The starting design is a nanobody modelled against glutaredoxin, with its CDR loops lying across strands and neighbouring helices of the target.

Target: METIDKIKQQIAENTILLYMKGSPKLPSCGFSSQASQALMACGEKFAYVDILQNPDIRAELPKYAQWPTFPQLWVEGELIGGCDIILEMFQKGELQPLIKEAAARNEGDAE

Starting nanobody: QVQLVESGGGLVQPGRSLRLSCAASGYTISRGTMAWYRQAPGKQRELVASINLVDRTNYADSVKGRFTISRDNGKNTVYLQMNSLKPEDTAVYYCNVMYRDYWGQGTQVTVSS

Co-folded model of the target and the binder:
Amino acid sequence: METIDKIKQQIAENTILLYMKGSPKLPSCGFSSQASQALMACGEKFAYVDILQNPDIRAELPKYAQWPTFPQLWVEGELIGGCDIILEMFQKGELQPLIKEAAARNEGDAE
Amino acid sequence: QVQLVESGGGLVQPGRSLRLSCAASGYTISRGTMAWYRQAPGKQRELVASINLVDRTNYADSVKGRFTISRDNGKNTVYLQMNSLKPEDTAVYYCNVMYRDYWGQGTQVTVSS
């Protein structure tokens, strides 16, 4: 499977997906730590990909996304943004509703 | 089904302005990243501008300061304001839902004296 096909599959199969350095339990940089903490505070399950353990994805995702940095939050196939956008939306109370609505749409959704 | 319909293309003189519109149906543009691409004859399609769900924009270097992407969520329509047009801007311009492979049919922009 080509790396781009793997990325598309991950984004399609995971309603809420965080590409990050490390894992939510053991983040490897401050930006990934802050982003994952904000996302965890939203109270819905999410998938992650540790790009330090996936160098093919680390190399290709910025080109596909037209977004050069990590972390990257993807929701329902859309790139929400990186750490600064995630934190801004969280602080404004905008992130949690977006996450909750996405999770609710995913339940029983057979599109 | 998703439809994207571009309009506003045409023939204009260098230095003039043109505004492209992209009316969407079957997709709510406020929930994703909308983009304009262009393709000149013999060249690969290139990203011109994008706008994400929080209205953060991105532009190709060749159009920065001259082009502005915007949207009206109430009309479900995306715009590309193109100022100070140059012959190098001549291309077919496409509206796109960036990560979902939904494309319009394109609208021709020709910049010539």
């Amino acid at each position: 499977m080509e790396t781009i096909d793997k990325i598309k599959q991950q984004i399609a199969e995971n309603t809420i997906l965080l590409y990050m350095k490390g894992s939510p339990k053991l983040p490897s940089c401050g930006f990934s730590s802050q982003a994952s903490q904000a996302l965890m505070a939203c109270g819905e399950k999410f998938a992650y990909v540790d790009i330090l353990q996936n160098p093919d994805i680390r190399a290709e995702l910025p080109k596909y996304a037209q977004w050069p940095t990590f972390p990257q939050l993807w929701v329902e196939g859309e790139l929400i943004g990186g750490c600064d956008i995630i934190l801004e939306m969280f602080q404004k109370g905008e992130l949690q509703p977006l996450i909750k609505e996405a999770a609710a749409r995913n339940e029983g959704d057979a599109e | 089904q998703v439809q994207l319909v571009e309009s506003g293309g045409g023939l204009v003189q260098p230095g003039r302005s043109l505004r492209l519109s992209c009316a969407a149906s079957g997709y709510t543009i406020s929930r994703g990243t909308m983009a304009w691409y262009r393709q000149a004859p013999g060249k690969q399609r290139e990203l011109v501008a994008s706008i994400n769900l929080v209205d953060r924009t991105n532009y190709a270097d060749s159009v920065k300061g001259r082009f502005t992407i915007s949207r009206d969520n109430g009309k479900n329509t995306v715009y590309l304001q193109m100022n100070s047009l140059k012959p190098e801007d001549t291309a077919v311009y496409y509206c796109n839902v960036m990560y979902r492979d939904y494309w319009g049919q394109g609208t021709q922009v020709t910049v010539s004296s």

Numbering is sequential along each chain, not an antibody scheme. In CDR1, Tyr27 and Thr33 hydrogen-bond to the target's Glu78. In CDR2, Leu53 and Val54 cover the target's Ile80, Ile85 and Met89, while Arg56 pairs with its Asp84. In CDR3, Tyr99 nestles against the target's Ala65, Trp74 and Leu79, and Arg100 forms a salt bridge to Glu78. All structures and outcomes here are computed, not measured at the bench.

The first design puts lysine in place of Gly32, and predicted binding is improved. Glycine hardly reaches the target's Glu78, whereas lysine lies against it, plausibly helped by their opposite charges. Thr33 gains a hydrogen bond to Glu78 as Tyr27 loses one. This becomes the parent sequence.

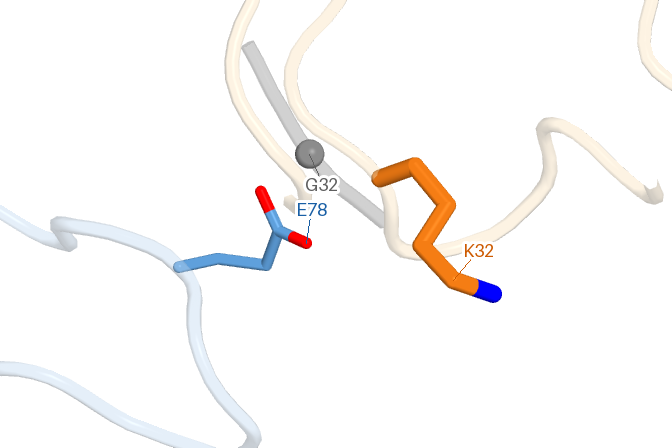
Lysine in place of Gly32 near target Glu78, with the old side chain gray, the new one orange and target residues blue. Each close-up shows one of several predicted models, with close polar atoms joined by dashes; the text counts only contacts that most of the models share.

With serine in place of Thr33, asparagine in place of Tyr99 and lysine in place of Arg100, the design comes out far behind in the prediction. No reliable pose emerges. All three original residues hydrogen-bond to the target, so the blame cannot be assigned.

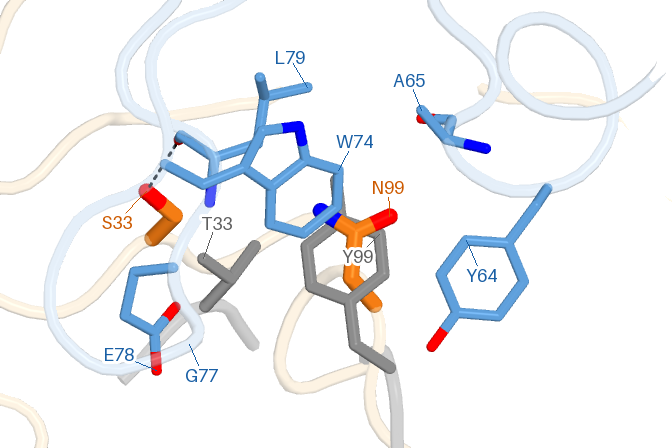
Asparagine at 99 and serine at 33, with target Tyr64, Trp74 and Glu78.

Arginine in place of Leu53 is predicted to diminish binding sharply. It keeps leucine's contact with the target's Ile80 but not with Glu78, and Lys32 also leaves Glu78. Looser packing around that glutamate may be the cost.

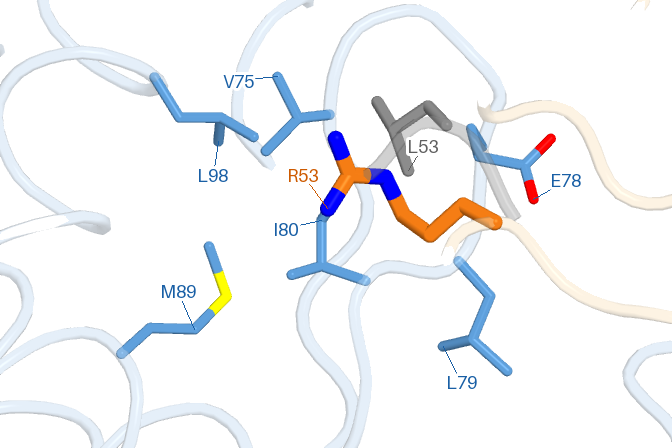
Arginine in place of Leu53, with target Glu78 and Ile80.

Glutamate in place of Arg31, arginine in place of Lys32 and histidine in place of Thr33 give weaker predicted binding. Position 31 trades a like-charge approach to the target's Arg105 for a salt bridge with its Lys8, Arg32 pairs with Glu78, and His33 reaches Glu76. These attractive contacts belong to a different pose and do not explain the decline.

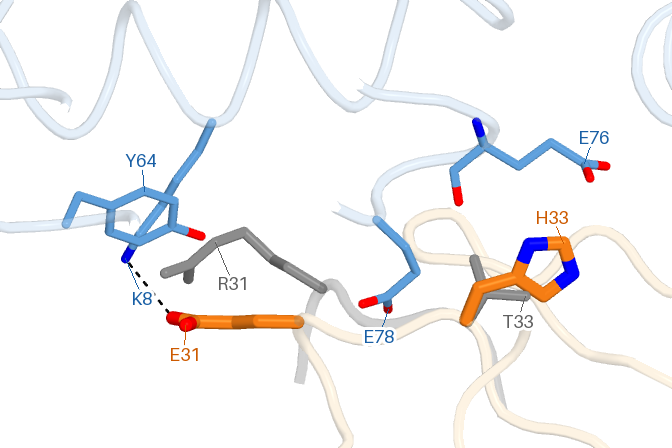
Histidine at 33 and glutamate at 31, with target Lys8, Glu76 and Glu78 and the old binder overlaid on the new pose.

Valine in place of Thr33 scores far below the parent sequence, and the model cannot settle on a pose. Valine matches threonine's shape but lacks its hydroxyl, which suggests that the side-chain hydrogen bond to the target's Glu78 matters in this parent.

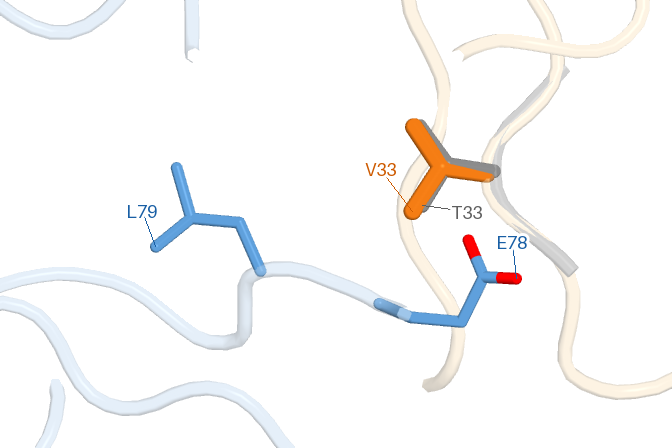
Valine in place of Thr33, overlaid on the earlier pose near target Glu78 and Leu79.

A design with phenylalanine in place of Asn52, arginine in place of Leu53 and glycine in place of Asp55 comes out ahead in the prediction. Asparagine's hydrogen bond to the backbone of the target's Ile80 gives way to a ring lying against Gln66, Trp67 and Leu79. Arg53 touches Ile80, position 55 remains free, and Asn58 gains a hydrogen bond to the target's Gln66 backbone. Since Arg53 alone fared badly, aromatic packing is a likely but unisolated source of the gain. All three carry forward.

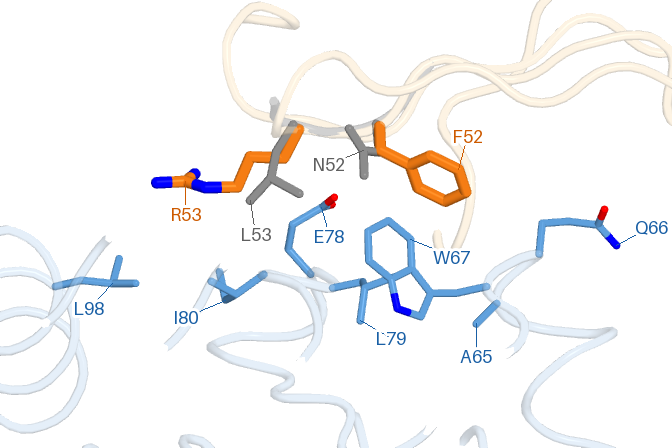
Arginine at 53 and phenylalanine at 52, with target Gln66, Trp67, Leu79 and Ile80 and the old binder overlaid on the new pose.

Predicted binding is greatly reduced by threonine in place of Val54, glutamine in place of Arg56 and leucine in place of Asn58. Contacts with the target's Ile85 and Trp67 survive, but neutral glutamine cannot keep the Asp84 salt bridge, and leucine drops the hydrogen bond to Gln66.

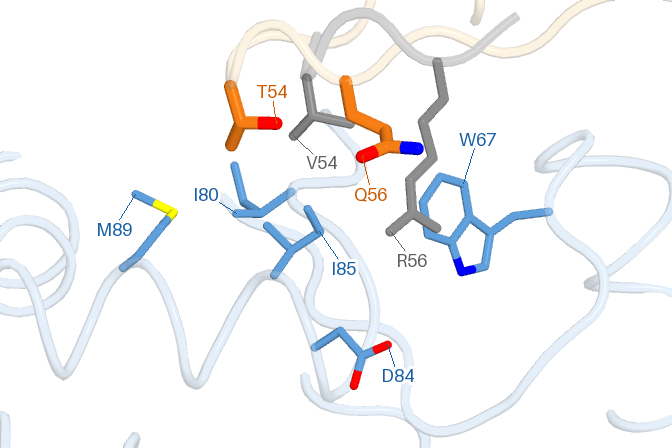
Glutamine at 56 and threonine at 54, with target Trp67, Asp84 and Ile85.

Methionine in place of Phe52, histidine in place of Asn58 and arginine in place of Tyr99 make predicted binding much weaker, with no dependable pose. Both rings that rest on the target's Leu79 are gone, and a charge at 99 probably suits that largely nonpolar patch poorly.

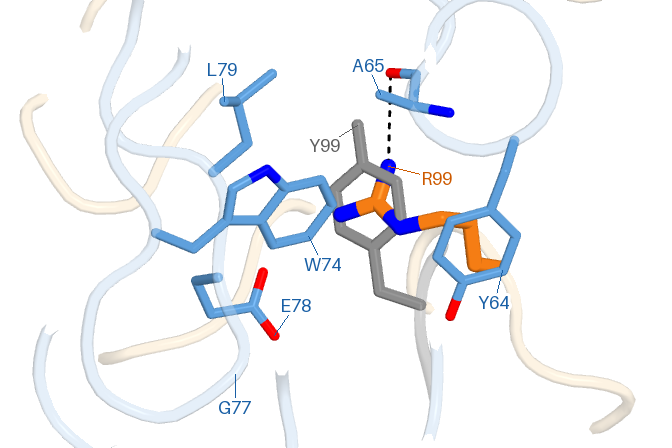
Arginine in place of Tyr99, with target Tyr64, Trp74 and Leu79.

The next design has leucine in place of Arg56, asparagine in place of Met98 and methionine in place of Tyr99, and it scores far below the parent sequence. Its placement is uncertain. The substitutions remove the charge facing the target's Asp84, the methionine against Gln66 and the ring against Trp74.

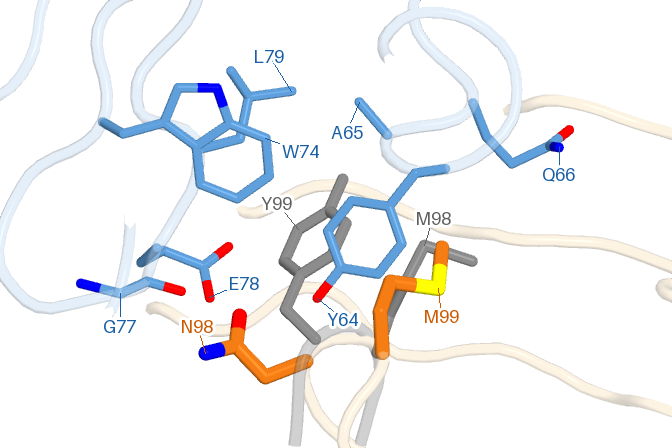
Methionine at 99 and asparagine at 98, overlaid on the earlier pose near target Gln66 and Trp74.

Serine in place of Arg31, isoleucine in place of Tyr99 and asparagine in place of Arg100 are predicted to diminish binding severely. No convincing pose forms. Arg31 only grazes the target, so losing Tyr99's broad packing or Arg100's hydrogen bond to the target's Glu76 backbone seems the likelier cause.

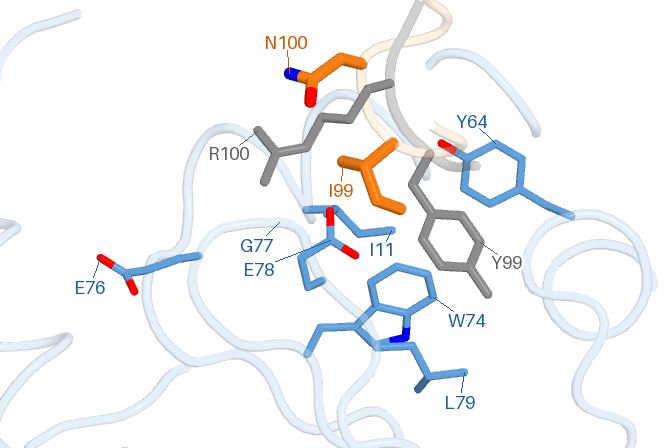
Isoleucine at 99 and asparagine at 100, with target Trp74, Glu76 and Glu78.

With proline in place of Thr28, leucine in place of Val54 and tyrosine in place of Asn58, predicted binding is much weaker. Position 28 stays off the target, Leu54 still meets its Ile85, and Tyr58 rests on its Gln66 without the hydrogen bond. These modest contact changes hardly explain such a large drop.

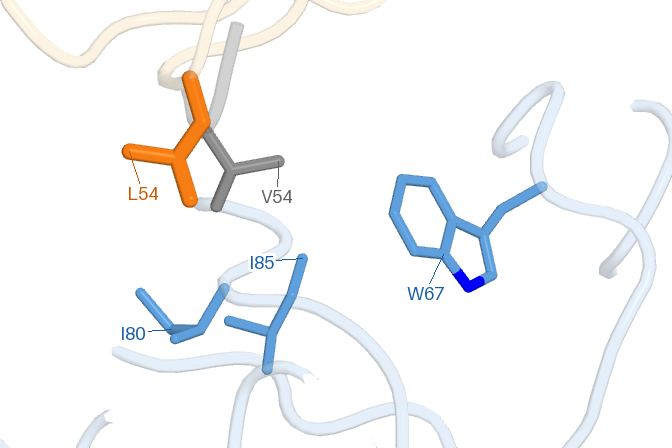
Leucine in place of Val54, with target Trp67, Ile80 and Ile85.

Isoleucine in place of Ser50, threonine in place of Val54 and asparagine in place of Tyr99 land far behind in the prediction, without a trustworthy pose. Ser50 has no lasting contact to lose, while the other substitutions bring polar groups to residues that cover the target's hydrophobic Ile85 and Trp74.

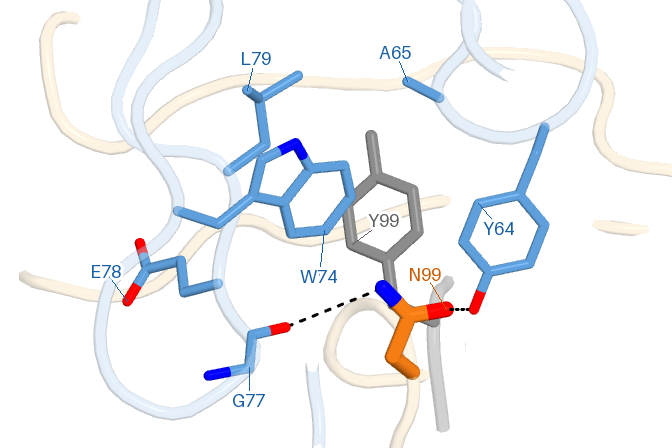
Asparagine in place of Tyr99, with target Ala65, Trp74 and Leu79.

Combining glutamate in place of Arg31, tyrosine in place of Arg53 and asparagine in place of Tyr99 leaves predicted binding heavily reduced and the pose unresolved. Asparagine is probably too small to span tyrosine's site, though removing two positive charges near an acidic target surface may contribute.

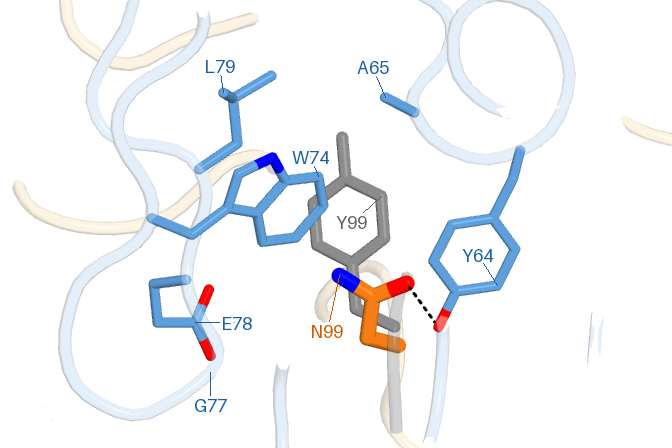
Asparagine in place of Tyr99, with target Tyr64, Trp74 and Glu78.

Isoleucine in place of Val54, serine in place of Arg56 and phenylalanine in place of Tyr99 score below the parent sequence. Ile54 adds contact with the target's Trp67, but Ser56 loses the Asp84 salt bridge. Phe99 holds the target's Tyr64, Ala65 and Trp74 while giving up Glu78, Leu79 and the hydrogen bond to Ala65.

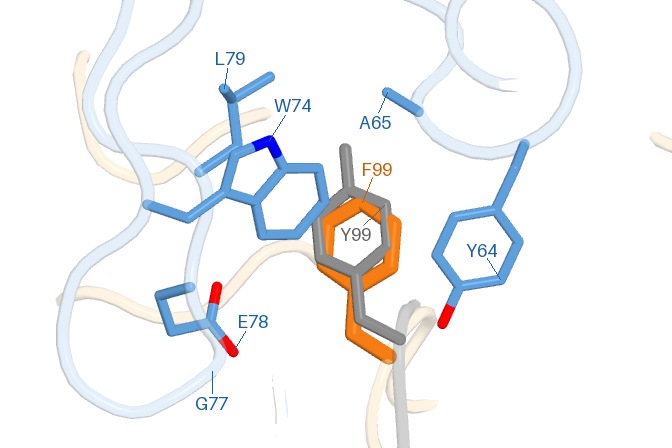
Phenylalanine in place of Tyr99, with target Tyr64, Ala65 and Trp74.

For glutamine in place of Arg31, glycine in place of Asn58 and phenylalanine in place of Tyr99, predicted binding is essentially unchanged, and the parent sequence stays. Position 31 remains peripheral. Hydrogen bonds to the target's Gln66 and Ala65 disappear, yet the ring keeps most of its packing. This suggests that both bonds are dispensable, and that losing Arg56 is the previous design's likelier problem.

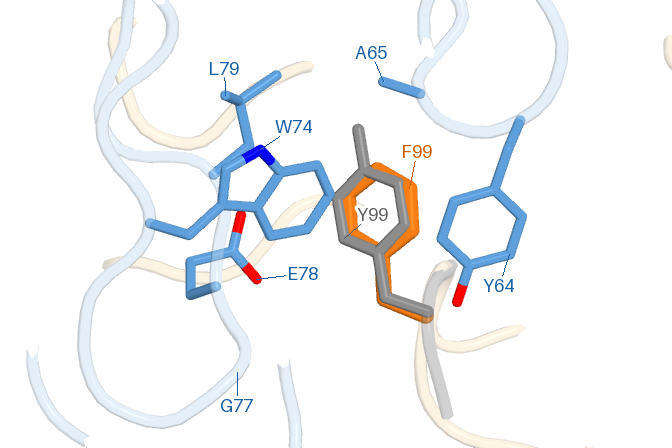
Phenylalanine in place of Tyr99, with target Ala65, Trp74 and Leu79.

Aspartate in place of Ser50, asparagine in place of Arg56 and threonine in place of Asn58 come out far behind in the prediction, with no settled pose. The binder gives up its positive partner for the target's Asp84 and gains a negative charge, either of which could hurt.

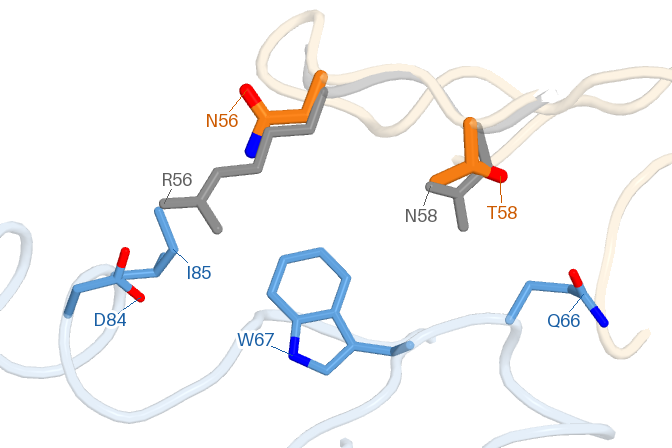
Asparagine at 56 and threonine at 58, overlaid on the earlier pose near target Gln66 and Asp84.

Glycine in place of Lys32, arginine in place of Val54 and aspartate in place of Gly55 are predicted to boost binding. Positions 32 and 55 regain their starting residues, with little or no target contact. Arg54 exchanges valine's packing on the target's Ile85 for salt bridges with Glu88 and Glu94, which plausibly outweigh the nearby Lys92. At the target's Glu78, Tyr27 and Arg100 re-engage while Thr33 lets go. This is the new parent sequence.

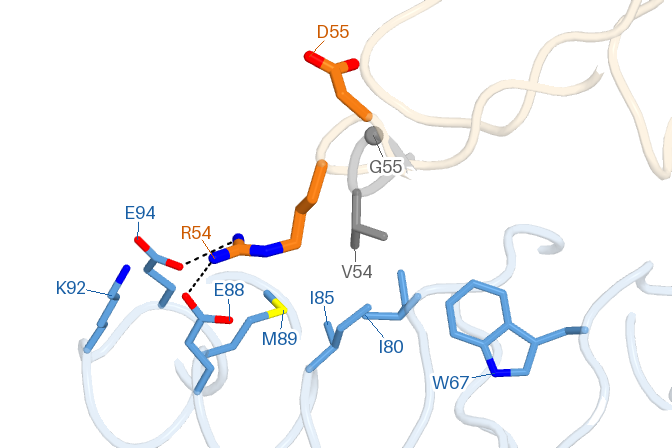
Arginine at 54 and aspartate at 55, with target Glu88, Lys92 and Glu94.

Isoleucine in place of each of Arg31, Phe52 and Tyr99 makes predicted binding far weaker, and no credible pose results. Although hydrophobic, branched isoleucine probably cannot reproduce the flat ring faces against the target's Trp67 and Trp74.

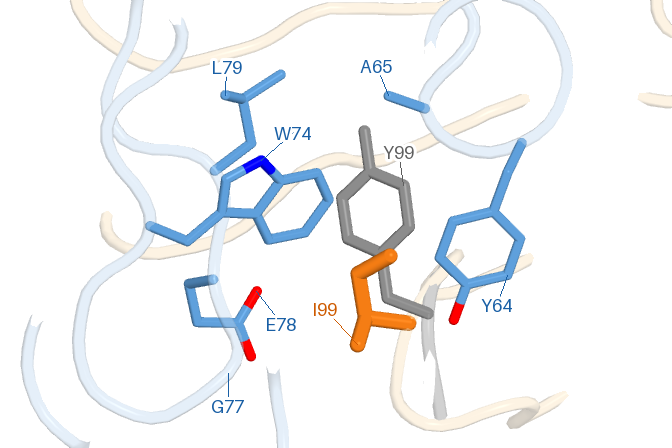
Isoleucine in place of Tyr99, with target Tyr64, Trp74 and Leu79.

The best design overall is therefore the parent sequence carrying Phe52, Arg53 and Arg54, its only differences from the start. It scores far above the starting nanobody, with a confidently predicted interface.

Final nanobody: QVQLVESGGGLVQPGRSLRLSCAASGYTISRGTMAWYRQAPGKQRELVASIFRRDRTNYADSVKGRFTISRDNGKNTVYLQMNSLKPEDTAVYYCNVMYRDYWGQGTQVTVSS

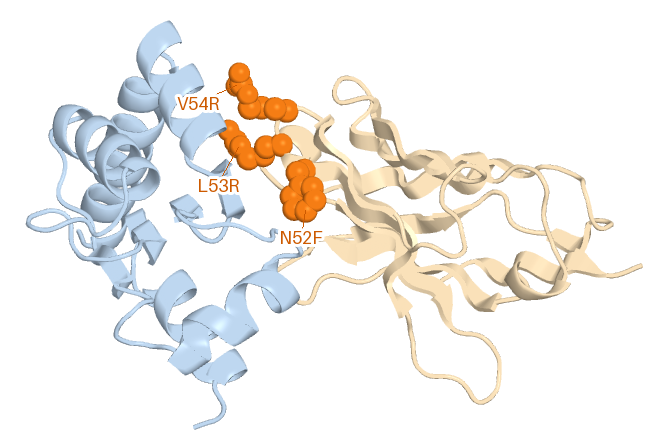
The final complex, with the target pale blue, the binder pale orange and side chains that differ from the start as orange spheres.

The predictions favor aromatic rings on this target's hydrophobic patches and positive charges at its acidic rim. Binder position 99 wants tyrosine or phenylalanine against the target's Tyr64, Ala65, Trp74 and Leu79, and position 52 suits phenylalanine against Gln66, Trp67 and Leu79. Arginines at 54, 56 and 100 meet the target's Glu88 and Glu94, Asp84, and Glu78 respectively, with Glu78 also taking a hydrogen bond from CDR1. Binder positions 31 and 55 appear more forgiving.

Avoid non-aromatic residues at 99 and neutral ones at 56: every such design falls behind in the prediction, although always with other substitutions present. Be wary too of valine at 33, and of arginine at 53 without the accompanying CDR2 changes.